# Mutations in a minibinder against nucleoside 2-deoxyribosyltransferase

The target was a bacterial nucleoside 2-deoxyribosyltransferase.

Target sequence: MRYVEAPDEFTGFGGVCLFLAGGISDCPDWQRIVTAALEDLDITVFNPRRATFPLHDPTAEAAQVGWEYRHLRRADLLVFWFPDSPSHQPIALYELGMAAAQDVDLVVGADLGYVRRTNMLAQLDHARPGLHVHSTLAATTEACRSAIQAIRDAR

Starting binder sequence: SREQAERRMQTLINAFNEFMSVSQGKVRSYEESGELGAAAAEQAFADAIEEIFEKVLPELEEKVANA

Folding the sequences together gives this model.
Amino acid sequence: MRYVEAPDEFTGFGGVCLFLAGGISDCPDWQRIVTAALEDLDITVFNPRRATFPLHDPTAEAAQVGWEYRHLRRADLLVFWFPDSPSHQPIALYELGMAAAQDVDLVVGADLGYVRRTNMLAQLDHARPGLHVHSTLAATTEACRSAIQAIRDAR
Amino acid sequence: SREQAERRMQTLINAFNEFMSVSQGKVRSYEESGELGAAAAEQAFADAIEEIFEKVLPELEEKVANA
């Protein structure tokens, strides 16, 4: 596995590129859990969740948006996880809407307690009819493994 | 299909409008509490999202036109 964390740029080739989208602010570090669970795979992982971020810095916020956009477009598969969090995760919801509007492969999960779950399901059903939304991180992670294998098999 | 391309374009527009509504509320809340640095950071973030939206929306409009 190749691990790329914001703000580092990925310039390499080969393997399936997986973007870890979804909840960050006030969320458990599910990105680390998924990364560890897929460690055996010859893939590249893009993690937008930084160990440190300069809060309330306009330049850092704008740079983060640019980094996420470039790596979302570079990724072969996006995984979205929405934990049970008091936050609506407005950035992750926007990124999901943008991704669902395009042809990129998606795996989506949301905890049953996620506050915007019903709205998210309605939007996804409109843009991606028949896309299953998982209810646990474990099921979401196993769906990523299956999707990665399908992408490799299609190449 | 044109119909699928139109649904996807509408999904992007809805996602952008929902995000901007939340973001504007955060900017207003920070300004009302005197947290001007946080307000500026949120506004810069929203401006960057809008810039990307303005690049992506025409791509979807073209898909609808060509469908």
């Amino acid at each position: 596995m190749r691990y790329v964390e914001a703000p580092d740029e990925f310039t390499g080739f080969g393997g399936v590129c997986l973007f870890l989208a979804g909840g960050i602010s006030d969320c458990p570090d599910w990105q680390r859990i998924v990364t560890a669970a897929l460690e055996d795979l010859d893939i590249t992982v893009f993690n937008p969740r930084r160990a440190t971020f300069p809060l309330h810095d306009p330049t850092a916020e704008a740079a983060q948006v640019g980094w996420e956009y470039r790596h979302l477009r570079r990724a072969d598969l996006l995984v979205f996880w929405f934990p049970d969090s008091p936050s609506h995760q407005p950035i992750a919801l926007y990124e999901l809407g943008m991704a669902a509007a395009q042809d990129v492969d998606l795996v989506v999960g949301a905890d049953l307690g996620y506050v915007r779950r019903t709205n998210m399901l309605a939007q996804l059903d409109h843009a991606r009819p028949g896309l299953h939304v998982h209810s646990t991180l474990a099921a979401t992670t196993e769906a990523c493994r299956s999707a990665i294998q399908a992408i490799r098999d299609a190449r | 299909s044109r119909e699928q391309a139109e649904r996807r374009m509408q999904t992007l527009i809805n996602a952008f409008n929902e995000f901007m509504s939340v973001s504007q509320g955060k900017v207003r809340s920070y300004e009302e509490s005197g947290e001007l640095g946080a307000a500026a950071a949120e506004q810069a973030f929203a401006d960057a999202i809008e810039e990307i939206f303005e690049k992506v929306l025409p791509e979807l409009e073209e898909k609808v036109a060509n469908a």

Every structure and binding effect described here was predicted by computer, and none was measured.

## Design 1: p.Val22Arg

With p.Val22Arg, the binder was predicted to grip the target far worse than the starting sequence did. Val22, in the binder's first helix, had rested against target Pro90, and the mutant could not be placed on the target with confidence. A long, charged arginine was probably a poor substitute at this small nonpolar contact. The starting binder remained the parent sequence.

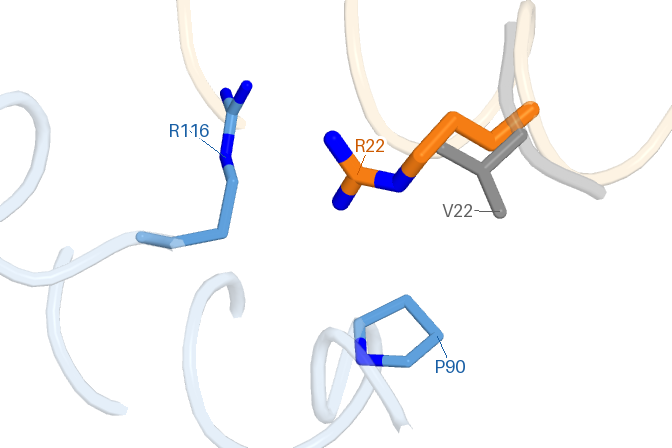
The p.Val22Arg variant laid onto the earlier design's pose near target Pro90 and Arg116, with the old side chain gray, the new one orange and target residues blue. Dashes in these pictures mark polar contacts in a single prediction; the description keeps to bonds found in a majority of the models.

## Design 2: p.Leu12Asn

Basically, p.Leu12Asn pushed predicted binding sharply downward, and it was dropped. Leu12, also in the first helix, had touched target Met98, whereas asparagine gave no reliable bound model. An amide is costly to bury without hydrogen-bond partners, which may be why it fared badly beside methionine.

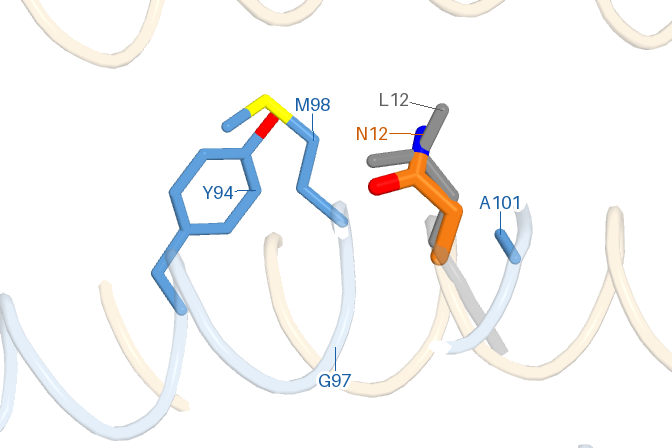
Binder mutation p.Leu12Asn with target Tyr94, Gly97, Met98 and Ala101.

## Design 3: p.Leu12Phe

In terms of predicted binding, p.Leu12Phe made the binder superior to the parent sequence. Phenylalanine kept the contact with target Met98 and also reached Tyr94. Given the asparagine result, this position seemed to reward hydrophobic surface.

The second helix's contacts shifted too: binder Val56 met target Met98, and binder Phe45 and Glu42 approached target Glu61, while contacts with target His56 and Pro58 were lost. The mutation was carried forward.

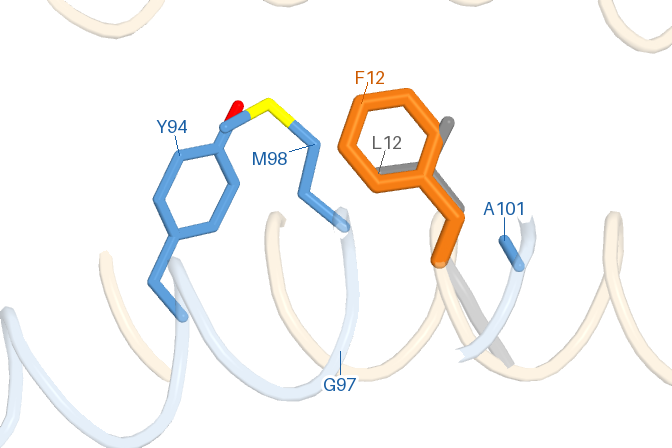
Binder mutation p.Leu12Phe with target Tyr94, Gly97, Met98 and Ala101.

## Design 4: p.Glu18Thr

What happened to computed binding with p.Glu18Thr was that it went down. Glu18 in the first helix had formed a salt bridge with target Arg116, but threonine found no lasting partner. It was probably too short to reach across, and it offered no opposing charge. Glu18 stayed.

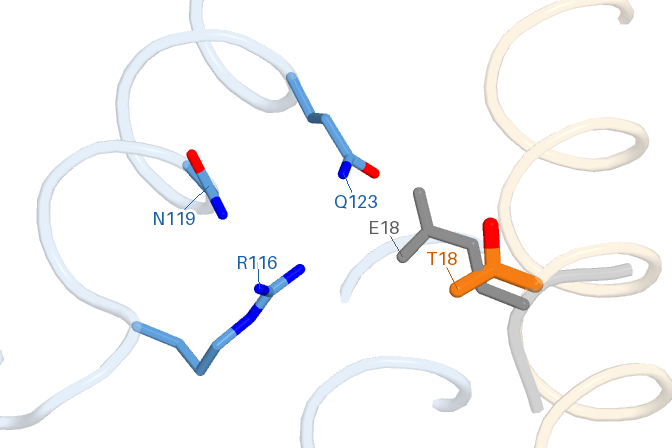
Binder mutation p.Glu18Thr near target Arg116, Asn119 and Gln123.

## Design 5: p.Phe16Glu and p.Ile52Tyr

With p.Phe16Glu and p.Ile52Tyr, the modelled grip was far worse. Binder Phe16 had lain against target Tyr94, and Ile52, in the second helix, against target Tyr69. No trustworthy complex emerged for the double mutant. A charge in a hydrophobic patch or crowding by the new tyrosine could have been responsible, but the effects were not separated. Neither mutation was kept.

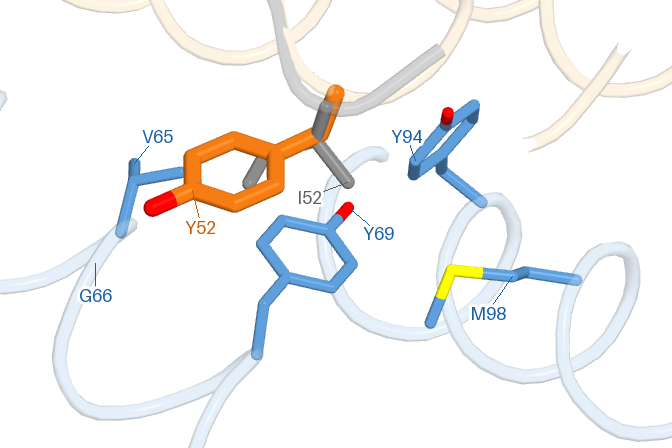
Binder mutation p.Ile52Tyr among target Val65, Gly66, Tyr69, Tyr94 and Met98.

## Design 6: p.Glu18His

Basically, p.Glu18His moved predicted binding nowhere. Histidine gave up the salt bridge but still touched target Arg116, and it hydrogen-bonded to target His88. Elsewhere, the binder gained contacts with target Gln123 and lost some with Tyr94. Unlike threonine, histidine seemed to make enough new interactions to cover the loss. The parent sequence was unchanged.

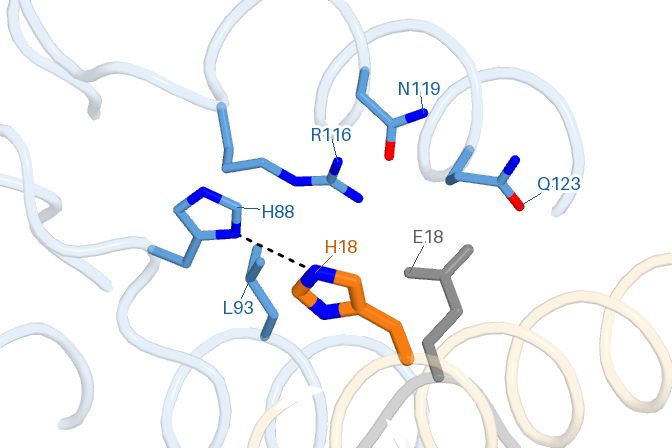
Binder mutation p.Glu18His with target His88, Leu93, Arg116, Asn119 and Gln123.

## Design 7: p.Glu59Tyr

For binding the target, p.Glu59Tyr was predicted to make the binder far inferior to the parent sequence. Glu59 in the second helix had paired with target Arg73, while tyrosine made no stable contact. Binder Arg8 also lost a hydrogen bond to the backbone of target Gln102, and binder Ala15 and Phe19 came away from target Tyr94. The missing salt bridge was the likeliest cause, and Glu59 was retained.

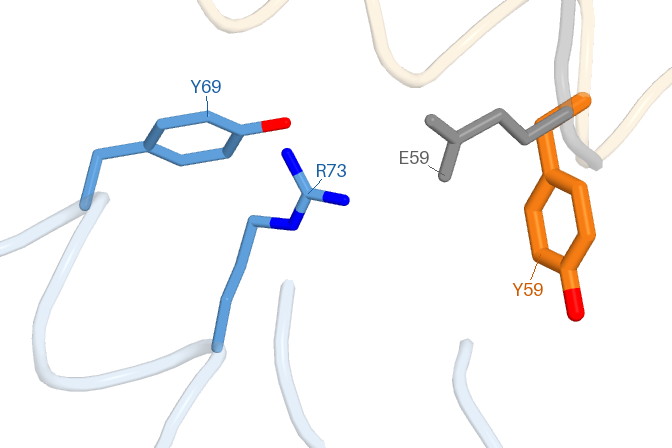
Binder mutation p.Glu59Tyr beside target Tyr69 and Arg73.

## Design 8: p.Ile52Asn

What happened with p.Ile52Asn was that predicted binding went up by a large margin. Isoleucine had leaned on target Tyr69, whereas asparagine sat against target Tyr94 and hydrogen-bonded to it. Binder Ala38, Ala41 and Ala44 also regained contacts around target His56 and Pro58.

Tyrosine carries a hydroxyl on an otherwise hydrophobic ring, so a compact polar neighbor may have met a need that isoleucine could not. Asn52 joined Phe12 in the parent sequence.

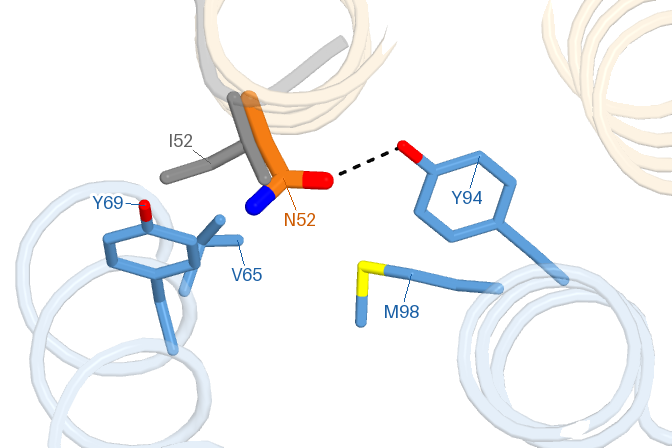
Binder mutation p.Ile52Asn with target Val65, Tyr69, Tyr94 and Met98.

## Design 9: p.Thr11Val

With p.Thr11Val, the binder was expected to grip about the same. Both side chains at this first-helix position touched target Ala127, although the mutant lost its contacts with target His56 elsewhere. Valine has nearly the shape of threonine, so the hydroxyl apparently mattered little. The mutation was not adopted from this design.

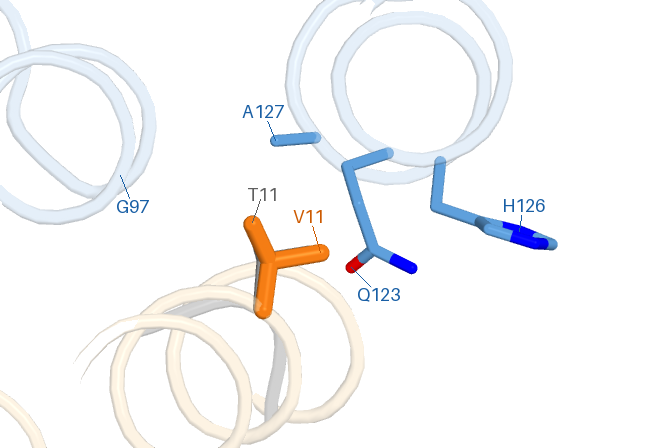
Binder mutation p.Thr11Val near target Gly97, Gln123, His126 and Ala127.

## Design 10: p.Phe16Tyr

Basically, p.Phe16Tyr left computed binding where it was. Either ring lay against target Tyr94, and no other contacts changed. The aromatic surface was presumably what counted, with the added hydroxyl merely tolerated. Phe16 stayed in the parent sequence.

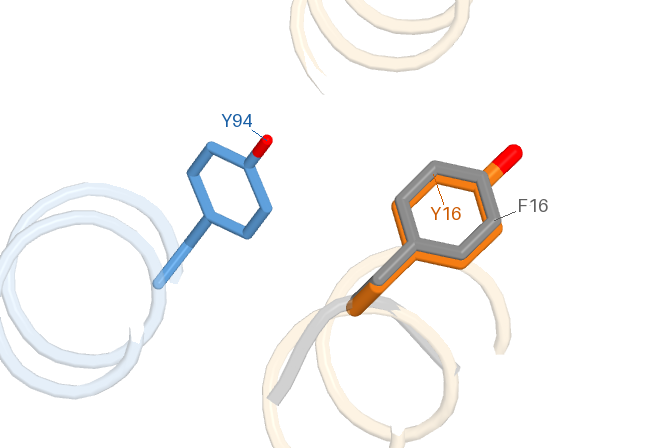
Binder mutation p.Phe16Tyr beside target Tyr94.

## Design 11: p.Ala38Asp and p.Phe53Leu

In predicted binding, p.Ala38Asp with p.Phe53Leu made the binder much inferior to the parent sequence. Both sat in the second helix. Ala38 had touched target His56, but aspartate held no steady contact. Phe53 had made a backbone hydrogen bond to target Tyr94, which leucine only grazed.

Binder Asn52 lost its hydrogen bond to that tyrosine as well. The Phe53 ring may have supported this arrangement, though the new aspartate could also have done the damage. Both mutations were discarded.

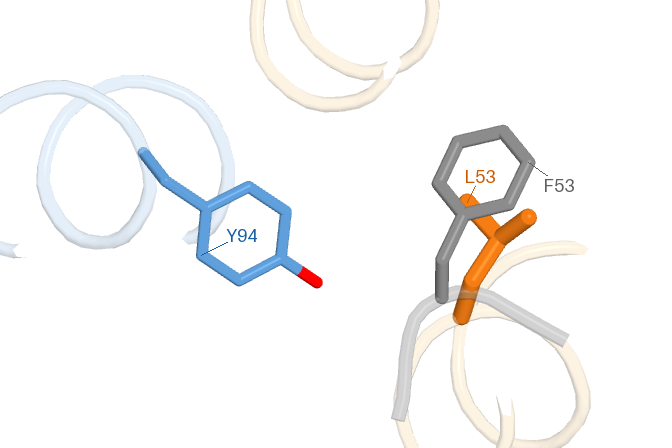
Binder mutation p.Phe53Leu beside target Tyr94.

## Design 12: p.Phe45Tyr

What happened to modelled binding with p.Phe45Tyr was that it stayed put. From the second helix, tyrosine covered target Glu61, Val65 and Ile91, just as phenylalanine had. Added contacts from binder Ala15 and Ile49 brought no clear benefit. Either aromatic residue seemed adequate, and Phe45 was kept.

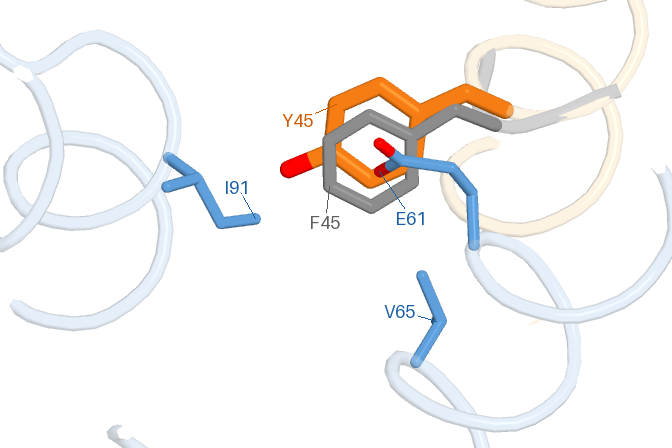
Binder mutation p.Phe45Tyr with target Glu61, Val65 and Ile91.

## Design 13: p.Thr11Val and p.Ile49Val

With p.Thr11Val and p.Ile49Val together, the binder was predicted to grip better. Val11 touched target Gln123 as well as Ala127, while Val49 in the second helix kept isoleucine's contacts with target Val65 and Tyr94. Binder Asn14 gained a hydrogen bond to target Gln123, and binder Phe53 settled against target Tyr94, although contacts around target His56 and Pro58 were lost.

Since p.Thr11Val alone had been neutral, the gain probably needed p.Ile49Val, by itself or in combination. Trimming that side chain may have let its neighbors fit more closely. Both mutations entered the parent sequence.

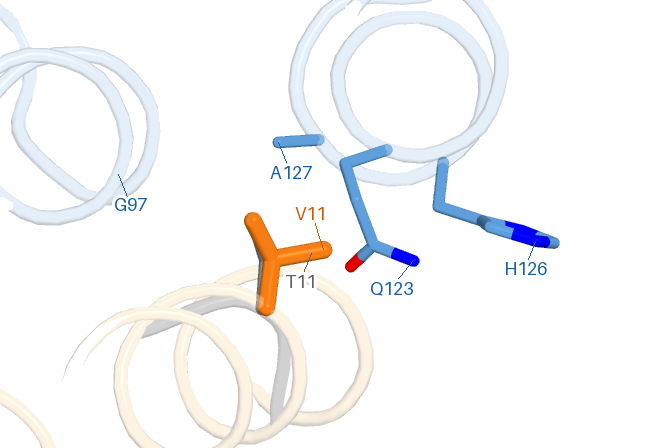
Binder mutation p.Thr11Val with target Gly97, Gln123, His126 and Ala127.

## Design 14: p.Asn14Met

Basically, p.Asn14Met pushed predicted binding neither up nor down. Methionine at this first-helix position only brushed target Gln123, to which asparagine had hydrogen-bonded. That bond was apparently worth little, as is common when water can replace a partner. Asn14 remained.

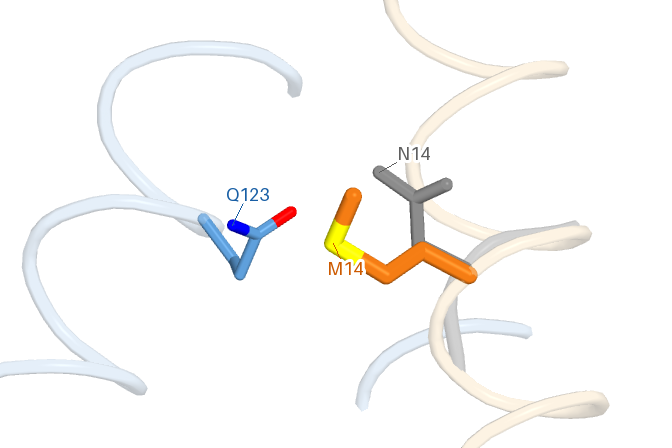
Binder mutation p.Asn14Met beside target Gln123.

## Design 15: p.Arg8Met

As for computed binding, p.Arg8Met left the binder inferior to the parent sequence. Methionine preserved this first-helix position's packing against target Ala101 and Ala127, but lost the salt bridge to target Asp103 and the hydrogen bond to the Ala127 backbone.

The mutation did remove a positive charge near target Arg128, and binder Gln4 picked up hydrogen bonds to the target backbone. Arginine's polar interactions seemed to outweigh both, and Arg8 stayed.

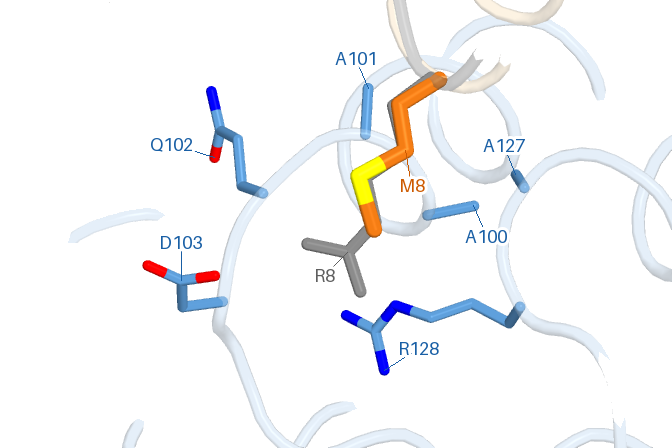
Binder mutation p.Arg8Met near target Ala101, Asp103, Ala127 and Arg128.

## Design 16: p.Phe45Gln and p.Val49Phe

What happened with p.Phe45Gln and p.Val49Phe was that expected binding went down. Gln45 kept only target Glu61, giving up Val65 and Ile91. Phe49 reached target Ile91 in addition to Val65 and Tyr94, but the hydrogen bonds from binder Asn52 and Asn14 disappeared. Lost hydrophobic cover at position 45, excess bulk at 49, or both could explain the result. The pair was dropped.

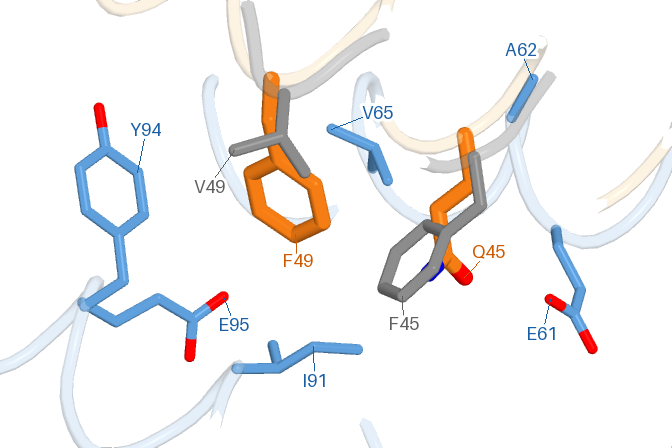
Binder mutations p.Phe45Gln and p.Val49Phe with target Glu61, Val65, Ile91 and Tyr94.

## Design 17: p.Phe12Glu and p.Asn14Tyr

With p.Phe12Glu and p.Asn14Tyr, the predicted grip was far worse. Phe12 had covered target Tyr94 and Met98, and Asn14 had bonded to target Gln123, but the mutant had no dependable bound arrangement. Glutamate was the stronger suspect, because position 12 had already fared badly with a polar residue, though a clash from Tyr14 could not be excluded. Neither mutation was kept.

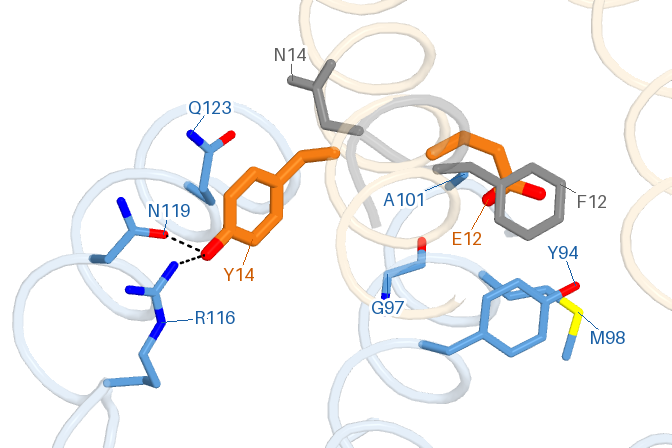
Binder mutations p.Phe12Glu and p.Asn14Tyr near target Tyr94, Met98, Arg116 and Gln123.

## The final sequence

The best binder overall was design 13, carrying p.Thr11Val, p.Leu12Phe, p.Ile49Val and p.Ile52Asn. Its predicted binding was far better than that of the starting sequence, and its interface was modelled with confidence.

Final binder sequence: SREQAERRMQVFINAFNEFMSVSQGKVRSYEESGELGAAAAEQAFADAVEENFEKVLPELEEKVANA

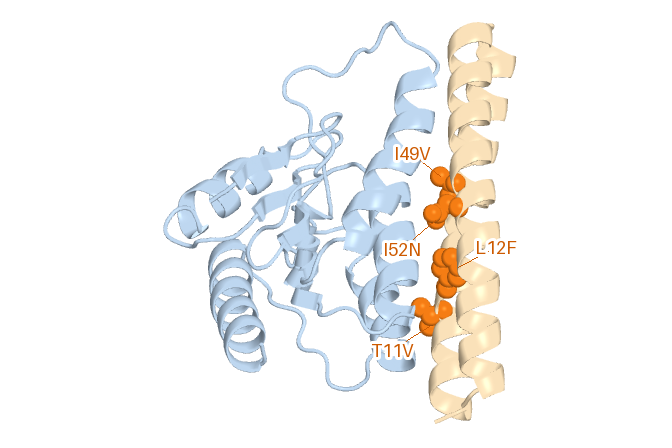
The whole final complex, with the target pale blue, the binder pale orange and the side chains that differ from the start as orange spheres.

## What this target wanted from a binder

The predictions favored hydrophobic cover around target Tyr94 and Met98, with a well-placed polar partner for the tyrosine. On the binder, that meant phenylalanine at position 12 and asparagine at 52. Phenylalanine and tyrosine served equally at 16 and 45, and valine suited 22, against target Pro90. Valine at 49 was favored in combination with valine at 11. Binder Phe53 looked worth preserving, although it was never changed alone.

Around that center, the models favored charge pairs: binder Arg8 with target Asp103, binder Glu59 with target Arg73, and binder Glu18 with target Arg116. Histidine was an acceptable alternative at 18, and position 14 tolerated methionine.

The changes to avoid, by these predictions, were a polar residue at binder position 12, arginine at 22, and removing a salt bridge without an adequate replacement. Glutamate at 16, aspartate at 38, glutamine at 45, leucine at 53 and large rings at 49 or 52 also deserved caution, though each fared poorly only as part of a pair and was never tried alone.